A site that sets a β-strand beside a short helical stretch and a loop poses a mixed chemical problem: a binder must replace the water around exposed backbone groups, cover hydrophobic side chains and accommodate nearby glutamates. Here that site belongs to a bacterial GIY-YIG domain-containing protein, and the binder is a nanobody.

Target sequence: MMEKQYAAYILTNRSNKVMYVGVTSNLERRLAQHKDKSVSGFAAKYRVDRLVYYELTNDVLSAIAREKEVKKWRREKKNRLVESINPQWIELEI

Starting nanobody: EVQLVESGGGLVKPGGSLRLSCAASGFTLSTAHMAWFRQAPGKEREFVSAIWRKGATNYVDSVKGRFTISRDNAKNSLYLQMNSLRAEDTAVYYCAASEPRGLAIPNVDYWGQGTLVTVSS

The predicted pose of the binder on its target:
């Protein structure tokens, strides 16, 4: 299997008030990196490591374009995207 | 060949109950995120409930407390128990599966054909 799956994704802190939009070639590894920073003490300022939304594609340019698009949205529109498949804002496990 | 086959839809009076089933073949249901979506006449397909691969569940607010999603890995089947049905629940209900992808509609790998639920006096 040579095909990589690229992700545009959204993380929040525990209260869902702080939001991070990202893109990665390996979502599982990237989530582990975010969790490690939260555990290592660096994350005392922010604990933005809860996955609440993601989209996968095999096209890296589409993933990058999507991440840039979503980053520009007002918070209410980002919220509607999350709520379209995660209305309870649960932490998603992949 | 992967198939999702829904059953259990029908006509029911307001306040009644129905149990929808979705039999999966061609893949192991427990390896996937599973969900129910519905589409009412003239509306877009909308999320109803999911049971994510590792077991967490999620419900749209309008059905929370009335609907229960579950799965039976031995029968390779997904269920939606629908209680206290309302006219607003009238729709075609679709079973959806996504193997370790998200449940955004473009990421759904497999859709069922749908089963009609009509809630009417």
């Amino acid at each position: 299997m040579m095909e990589k799956q690229y992700a545009a994704y959204i993380l929040t802190n525990r209260s869902n008030k702080v939001m991070y939009v990202g893109v990665t070639s390996n979502l599982e590894r990237r989530l582990a990196q975010h969790k490690d920073k939260s555990v290592s003490g660096f994350a005392a300022k922010y604990r933005v490591d809860r996955l609440v939304y993601y989209e996968l594609t095999n096209d890296v340019l589409s993933a990058i374009a999507r991440e840039k698009e979503v980053k520009k949205w007002r918070r209410e529109k980002k919220n509607r995207l999350v709520e379209s498949i995660n209305p309870q804002w649960i932490e998603l496990e992949i | 060949e992967v198939q999702l086959v829904e059953s259990g839809g029908g006509l029911v009076k307001p306040g009644g109950s129905l149990r929808l089933s979705c039999a999966a073949s061609g893949f192991t249901l427990s390896t996937a995120h599973m969900a129910w979506f519905r589409q009412a006449p003239g509306k877009e397909r909308e999320f109803v409930s999911a049971i994510w691969r590792k077991g967490a569940t999620n419900y749209v607010d309008s059905v929370k407390g009335r609907f229960t999603i579950s799965r039976d890995n031995a029968k390779n089947s997904l269920y939606l128990q629908m209680n206290s049905l309302r006219a607003e629940d009238t729709a075609v209900y679709y079973c959806a599966a996504s193997e370790p992808r998200g449940l955004a509609i473009p990421n759904v790998d497999y859709w069922g054909q749908g089963t009609l639920v009509t809630v009417s006096s």

Residues are numbered sequentially along each chain, without an antibody numbering scheme. At the start, the binder's CDR3 loop lies against the target strand spanning Tyr53 to Leu56, while CDR2 and nearby framework residues meet the target between Ile85 and Ile94. All structures and outcomes below are computed predictions, and none has been confirmed by experiment.

## Candidate 1

W52M, in CDR2, makes the nanobody far less likely to bind, by the model. The original Trp52 rests against target Ile85 and Leu92, whereas the methionine variant cannot be placed reliably. A slim, flexible chain may be a poor substitute for a broad aromatic ring here. The start remains the running best.

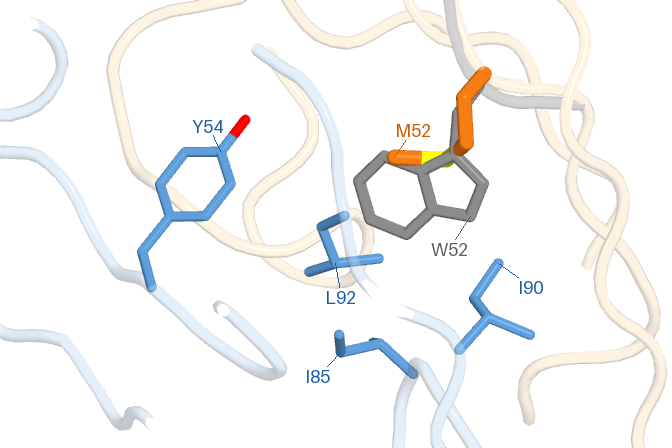
W52M is laid onto the earlier pose, with the old side chain gray, the new one orange, and target Tyr54, Ile85, Ile90 and Leu92 blue. These views use one predicted model apiece and draw its polar contacts as dashes; a bond that most other predictions lack is treated as absent in the text.

## Candidate 2

With G102D/L103I in CDR3, predicted binding becomes much less likely. Beforehand, the binder's Gly102 backbone hydrogen-bonds to target Tyr54, and its Leu103 contacts target Ile85; afterwards, no dependable pose emerges. Burying a carboxylate or moving the side-chain branch could each be costly, but their effects cannot be separated. Neither edit is kept.

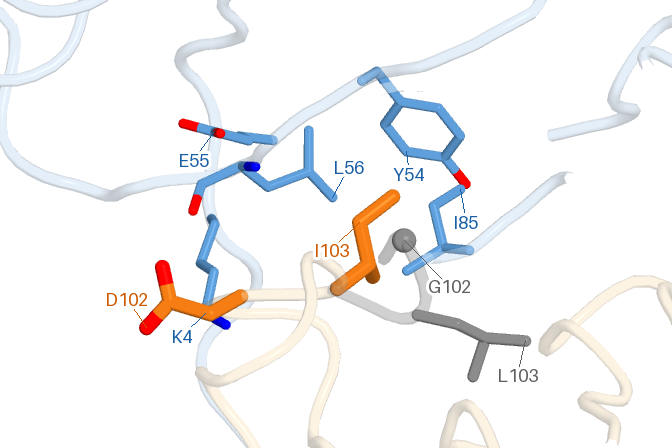
G102D/L103I is shown with target Tyr54, Glu55, Leu56 and Ile85.

## Candidate 3

P100G leaves the modelled likelihood of binding essentially unchanged. Proline and glycine alike only graze target Tyr54 and Leu56 from this CDR3 position, and the extra backbone freedom brings no evident benefit. The running best keeps proline.

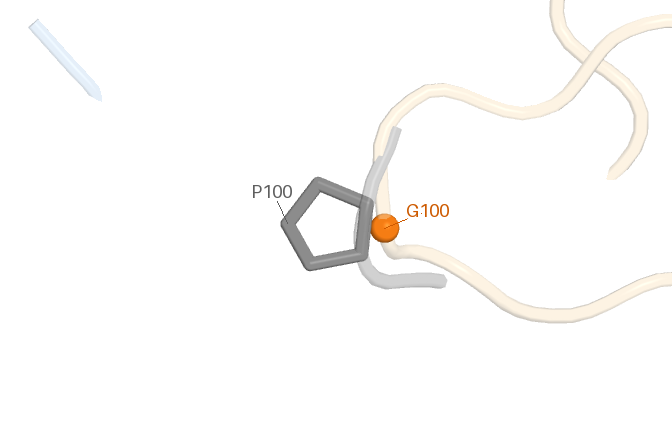
P100G is shown with no target residue close enough to draw.

## Candidate 4

The CDR2 edit N58T gives a candidate about as likely to bind as the running best, by the model. Binder Asn58 hydrogen-bonds to target Asn86 and lies against Gln88 and Ile90. Threonine instead bonds to the target's Ile85 backbone and contacts Asn86 and Ile90, apparently an even exchange. It is not carried forward.

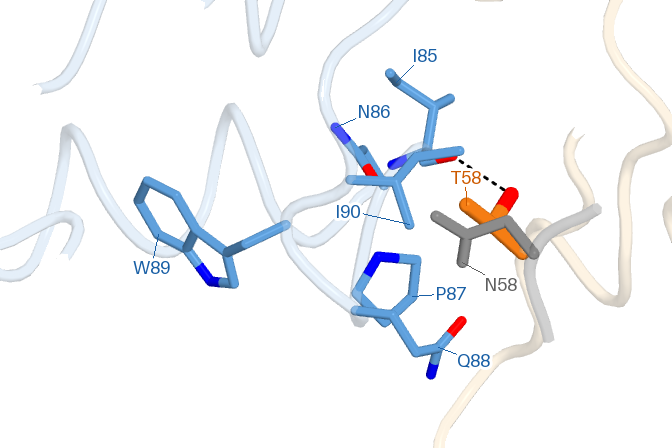
N58T appears beside the target stretch from Ile85 to Ile90.

## Candidate 5

N58D sharply lowers the predicted chance of binding and is dropped. The asparagine's contacts with target Asn86, Gln88 and Ile90 give way to an uncertain pose. Aspartate has nearly the same shape, but is charged and cannot donate a side-chain hydrogen bond, which suggests that this loop prefers a neutral donor.

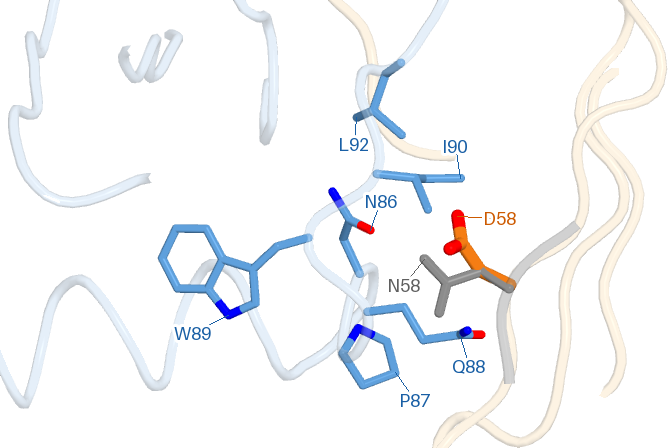
N58D is overlaid on the earlier pose near target Asn86, Gln88 and Ile90.

## Candidate 6

H33M, in CDR1, is less likely to bind, by the model. Binder His33 hydrogen-bonds to target Tyr54, while the methionine variant has no trustworthy placement. Histidine's polarity or its compact ring may matter, and it stays.

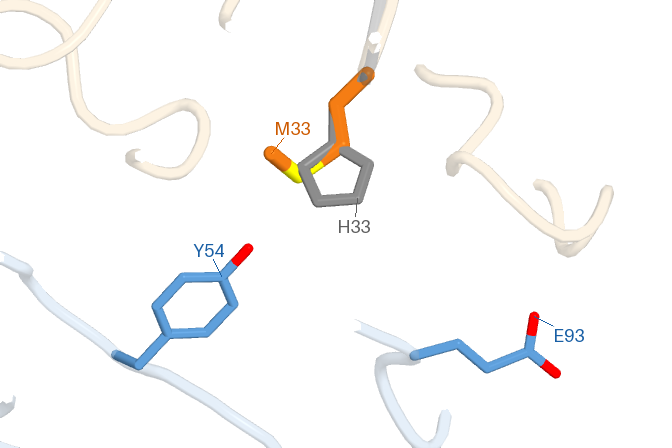
H33M is shown with target Tyr54 and Glu93.

## Candidate 7

The model rates W52Y more likely to bind, making it the running best. Where tryptophan meets target Ile85 and Leu92, tyrosine meets Ile90, Leu92 and Glu93. Given the methionine result, an aromatic ring seems useful, and a smaller one with a hydroxyl may better suit this partly polar patch.

Neighbouring contacts shift too. Binder His33 trades its hydrogen bond to target Tyr54 for contact with Glu93, so that bond appears dispensable. Binder Asn107 gains packing against target Leu56, while binder Asn58 and Lys64 lose contact with target Ile90 and Gln88, respectively.

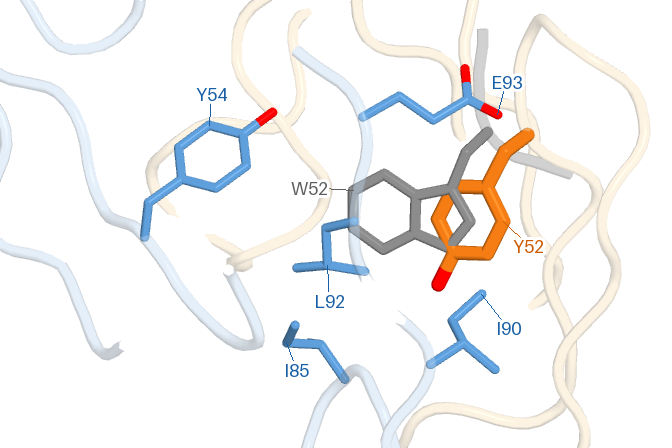
W52Y is shown among target Tyr54, Ile85, Ile90, Leu92 and Glu93.

## Candidate 8

After A104V in CDR3, binding is predicted to be far less likely. Alanine lightly brushes target Tyr53, Tyr54, Glu55 and Ile85, and with valine the complex has no reliable arrangement. Those light contacts may mark a space too tight for a branched side chain. Alanine is retained.

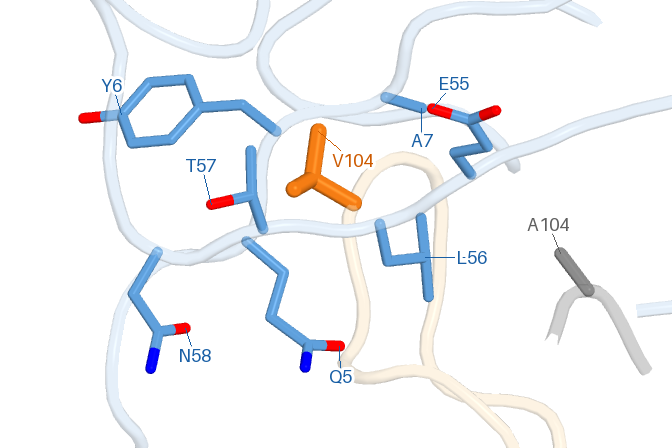
A104V is laid onto the earlier pose, with target residues including Glu55, Leu56 and Thr57.

## Candidate 9

P100R raises the modelled likelihood of binding and joins W52Y in the running best. Proline only skims target Tyr54 and Ile94, and arginine only skims Leu56, so the contacts do not explain the gain. Since glycine made no difference earlier, removing proline is probably not the whole reason.

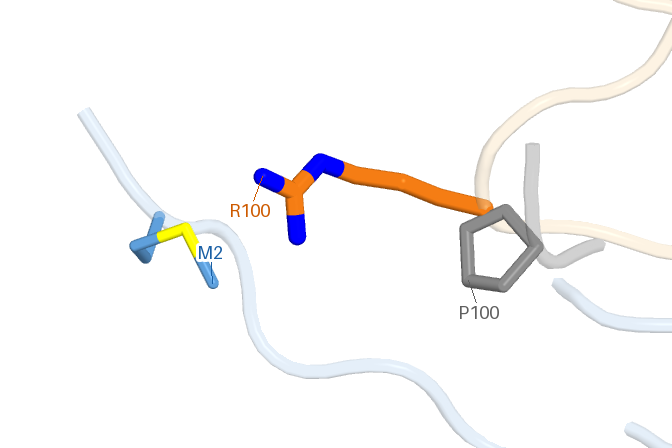
P100R is shown with target Met2.

## Candidate 10

R101T makes no appreciable difference to predicted binding and is set aside. Both arginine and threonine lean on target Leu56, suggesting that this CDR3 contact needs neither a long side chain nor a positive charge.

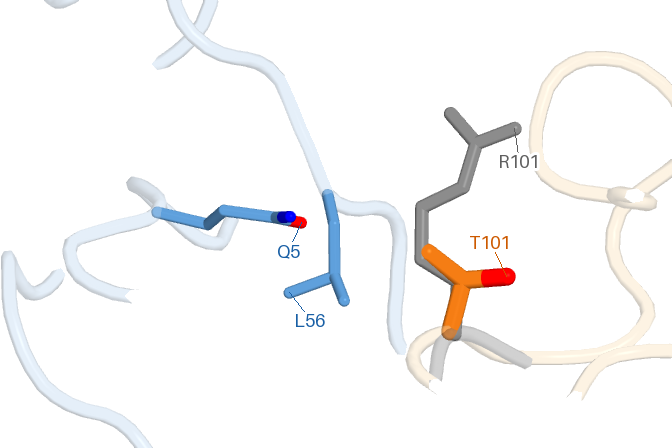
R101T appears with target Gln5 and Leu56.

## Candidate 11

The pair R101G/G102S is more likely to bind, by the model, and both edits enter the running best. Binder residue 101 gives up packing against target Leu56 and forms a backbone hydrogen bond to target Tyr54. Binder Ser102 packs against that tyrosine and bonds to its backbone, where glycine made only glancing contact. Glycine's flexibility and serine's hydroxyl may together fit the loop to the strand, though neither edit can be credited alone.

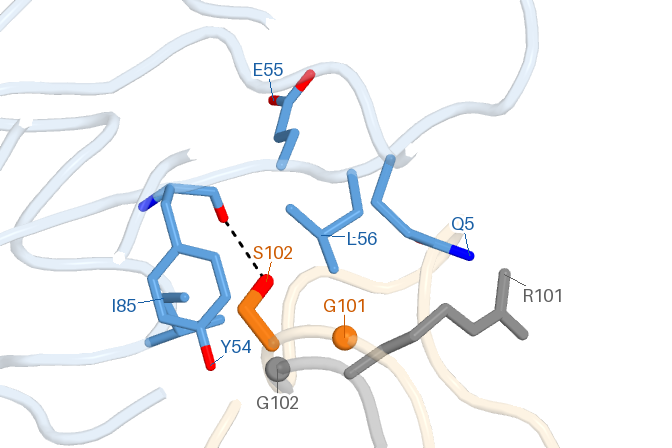
R101G/G102S is shown with target Tyr54, Glu55, Leu56 and Ile85.

## Candidate 12

With Y59K in CDR2, the computed chance of binding stays about level. Either residue hydrogen-bonds to target Gln88 through its own backbone, which plausibly explains why such different side chains are tolerated. Tyrosine stays.

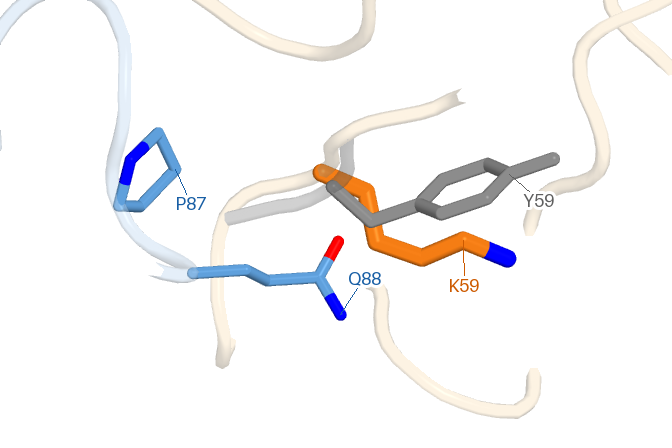
Y59K is shown beside target Pro87 and Gln88.

## Candidate 13

H33T/N107Q, spanning CDR1 and CDR3, leaves the nanobody less likely to bind in the model. Binder His33 contacts target Glu93, but threonine finds no consistent partner. Binder Gln107 preserves asparagine's contact with target Glu55 and its bond to the Leu56 backbone, and adds packing against Leu56. Binder Arg100 and Leu103 also gain contacts with target Leu56 and Ile85, respectively. Losing histidine may outweigh these additions, in line with H33M, but glutamine could share the blame. Both edits are dropped.

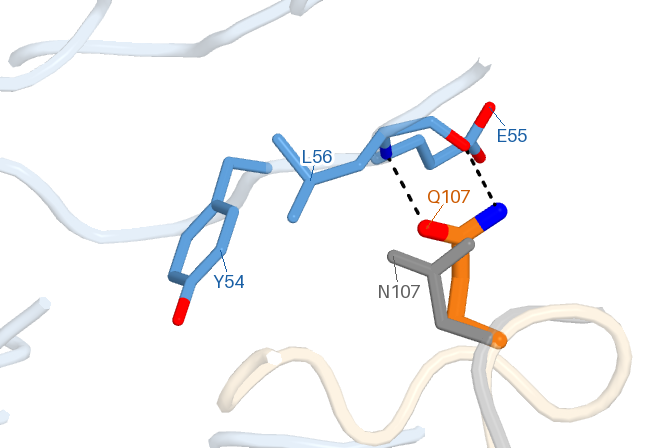
The N107Q edit is shown with target Tyr54, Glu55 and Leu56.

## Candidate 14

By the model, N58L is less likely to bind. In the running best, binder Asn58 lies along target Asn86, Pro87 and Gln88, hydrogen-bonding to Asn86 and the Gln88 backbone. Leucine touches target Asn86, Gln88 and Ile90 without those bonds, and binder Tyr52 loses contact with Ile90. Hydrophobic packing apparently cannot replace the polar interactions, so asparagine remains.

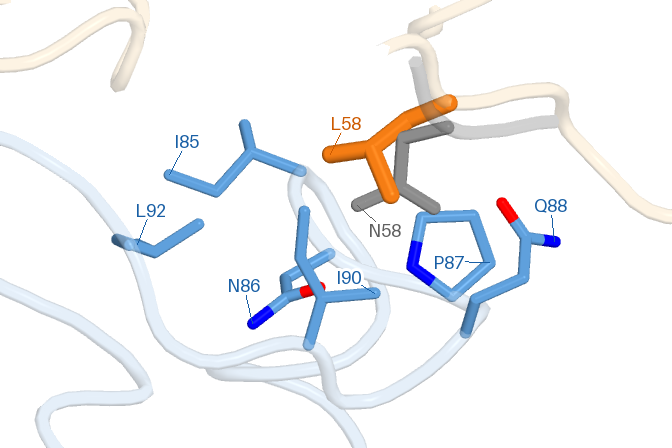
N58L appears with target Asn86, Pro87, Gln88 and Ile90.

## Candidate 15

K54N, in CDR2, is predicted to be neither more nor less likely to bind. Lysine rests against target Glu93 and asparagine hydrogen-bonds to it, so a positive charge seems unnecessary despite the acidic partner. The running best is unchanged.

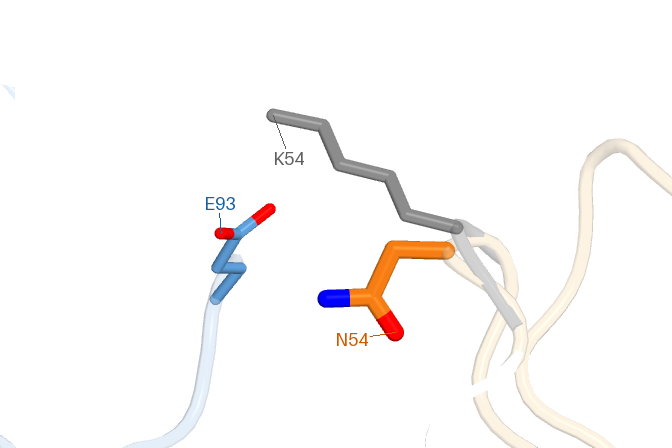
K54N is shown with target Glu93.

## Candidate 16

R100P/A104P makes binding far less likely, by the model, and is not kept. Binder residue 100 loses its faint contact with target Leu56, and residue 104 goes from packing against target Tyr53 to merely brushing Ile85. Binder Ser102 loses its packing against target Tyr54 and its bond to that residue's backbone, bonding through its own backbone instead, while binder Leu103 gains contact with Tyr54. The prolines may distort CDR3. One edit reverses an earlier gain, so A104P cannot be assigned the whole loss.

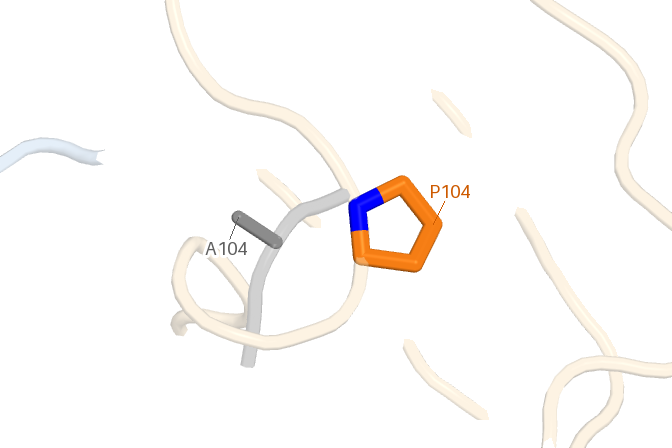
A104P is shown with the old binder laid onto the new pose and no target residue near enough to draw.

## The resulting design

The overall best is candidate 11, which carries W52Y/P100R/R101G/G102S. By the model, it is far more likely to bind than the start, and its interface is predicted with confidence.

Final sequence: EVQLVESGGGLVKPGGSLRLSCAASGFTLSTAHMAWFRQAPGKEREFVSAIYRKGATNYVDSVKGRFTISRDNAKNSLYLQMNSLRAEDTAVYYCAASERGSLAIPNVDYWGQGTLVTVSS

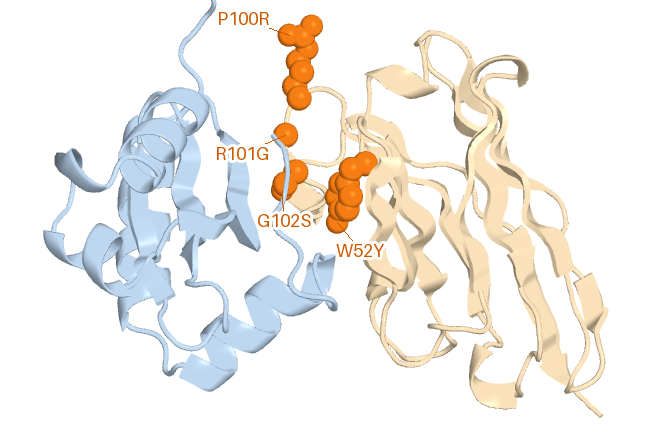
The whole final complex is shown with the target pale blue, the binder pale orange and the side chains that differ from the start as orange spheres.

Against the target's helix and loop, the predictions favor an aromatic residue at binder position 52, with tyrosine over target Ile90 and Leu92 the best of those tried. They also favor a neutral hydrogen-bonding side chain, asparagine or threonine, at binder position 58, and histidine at 33. Binder positions 54 and 59 tolerate the replacements tried, which keep their target partners. Binder Phe47, Arg53 and Lys64 also make contacts but are untested.

Along the target strand, the predictions favor a CDR3 that hydrogen-bonds to target Tyr54 through the Gly101 and Ser102 pair, with a small Ala104 against target Tyr53 and Asn107 reaching the target's Leu56 backbone. Binder Arg100 is preferred for reasons that remain unclear. They disfavor methionine at binder position 33 or 52, aspartate or leucine at 58, valine at 104, and the combinations G102D/L103I, H33T/N107Q and R100P/A104P.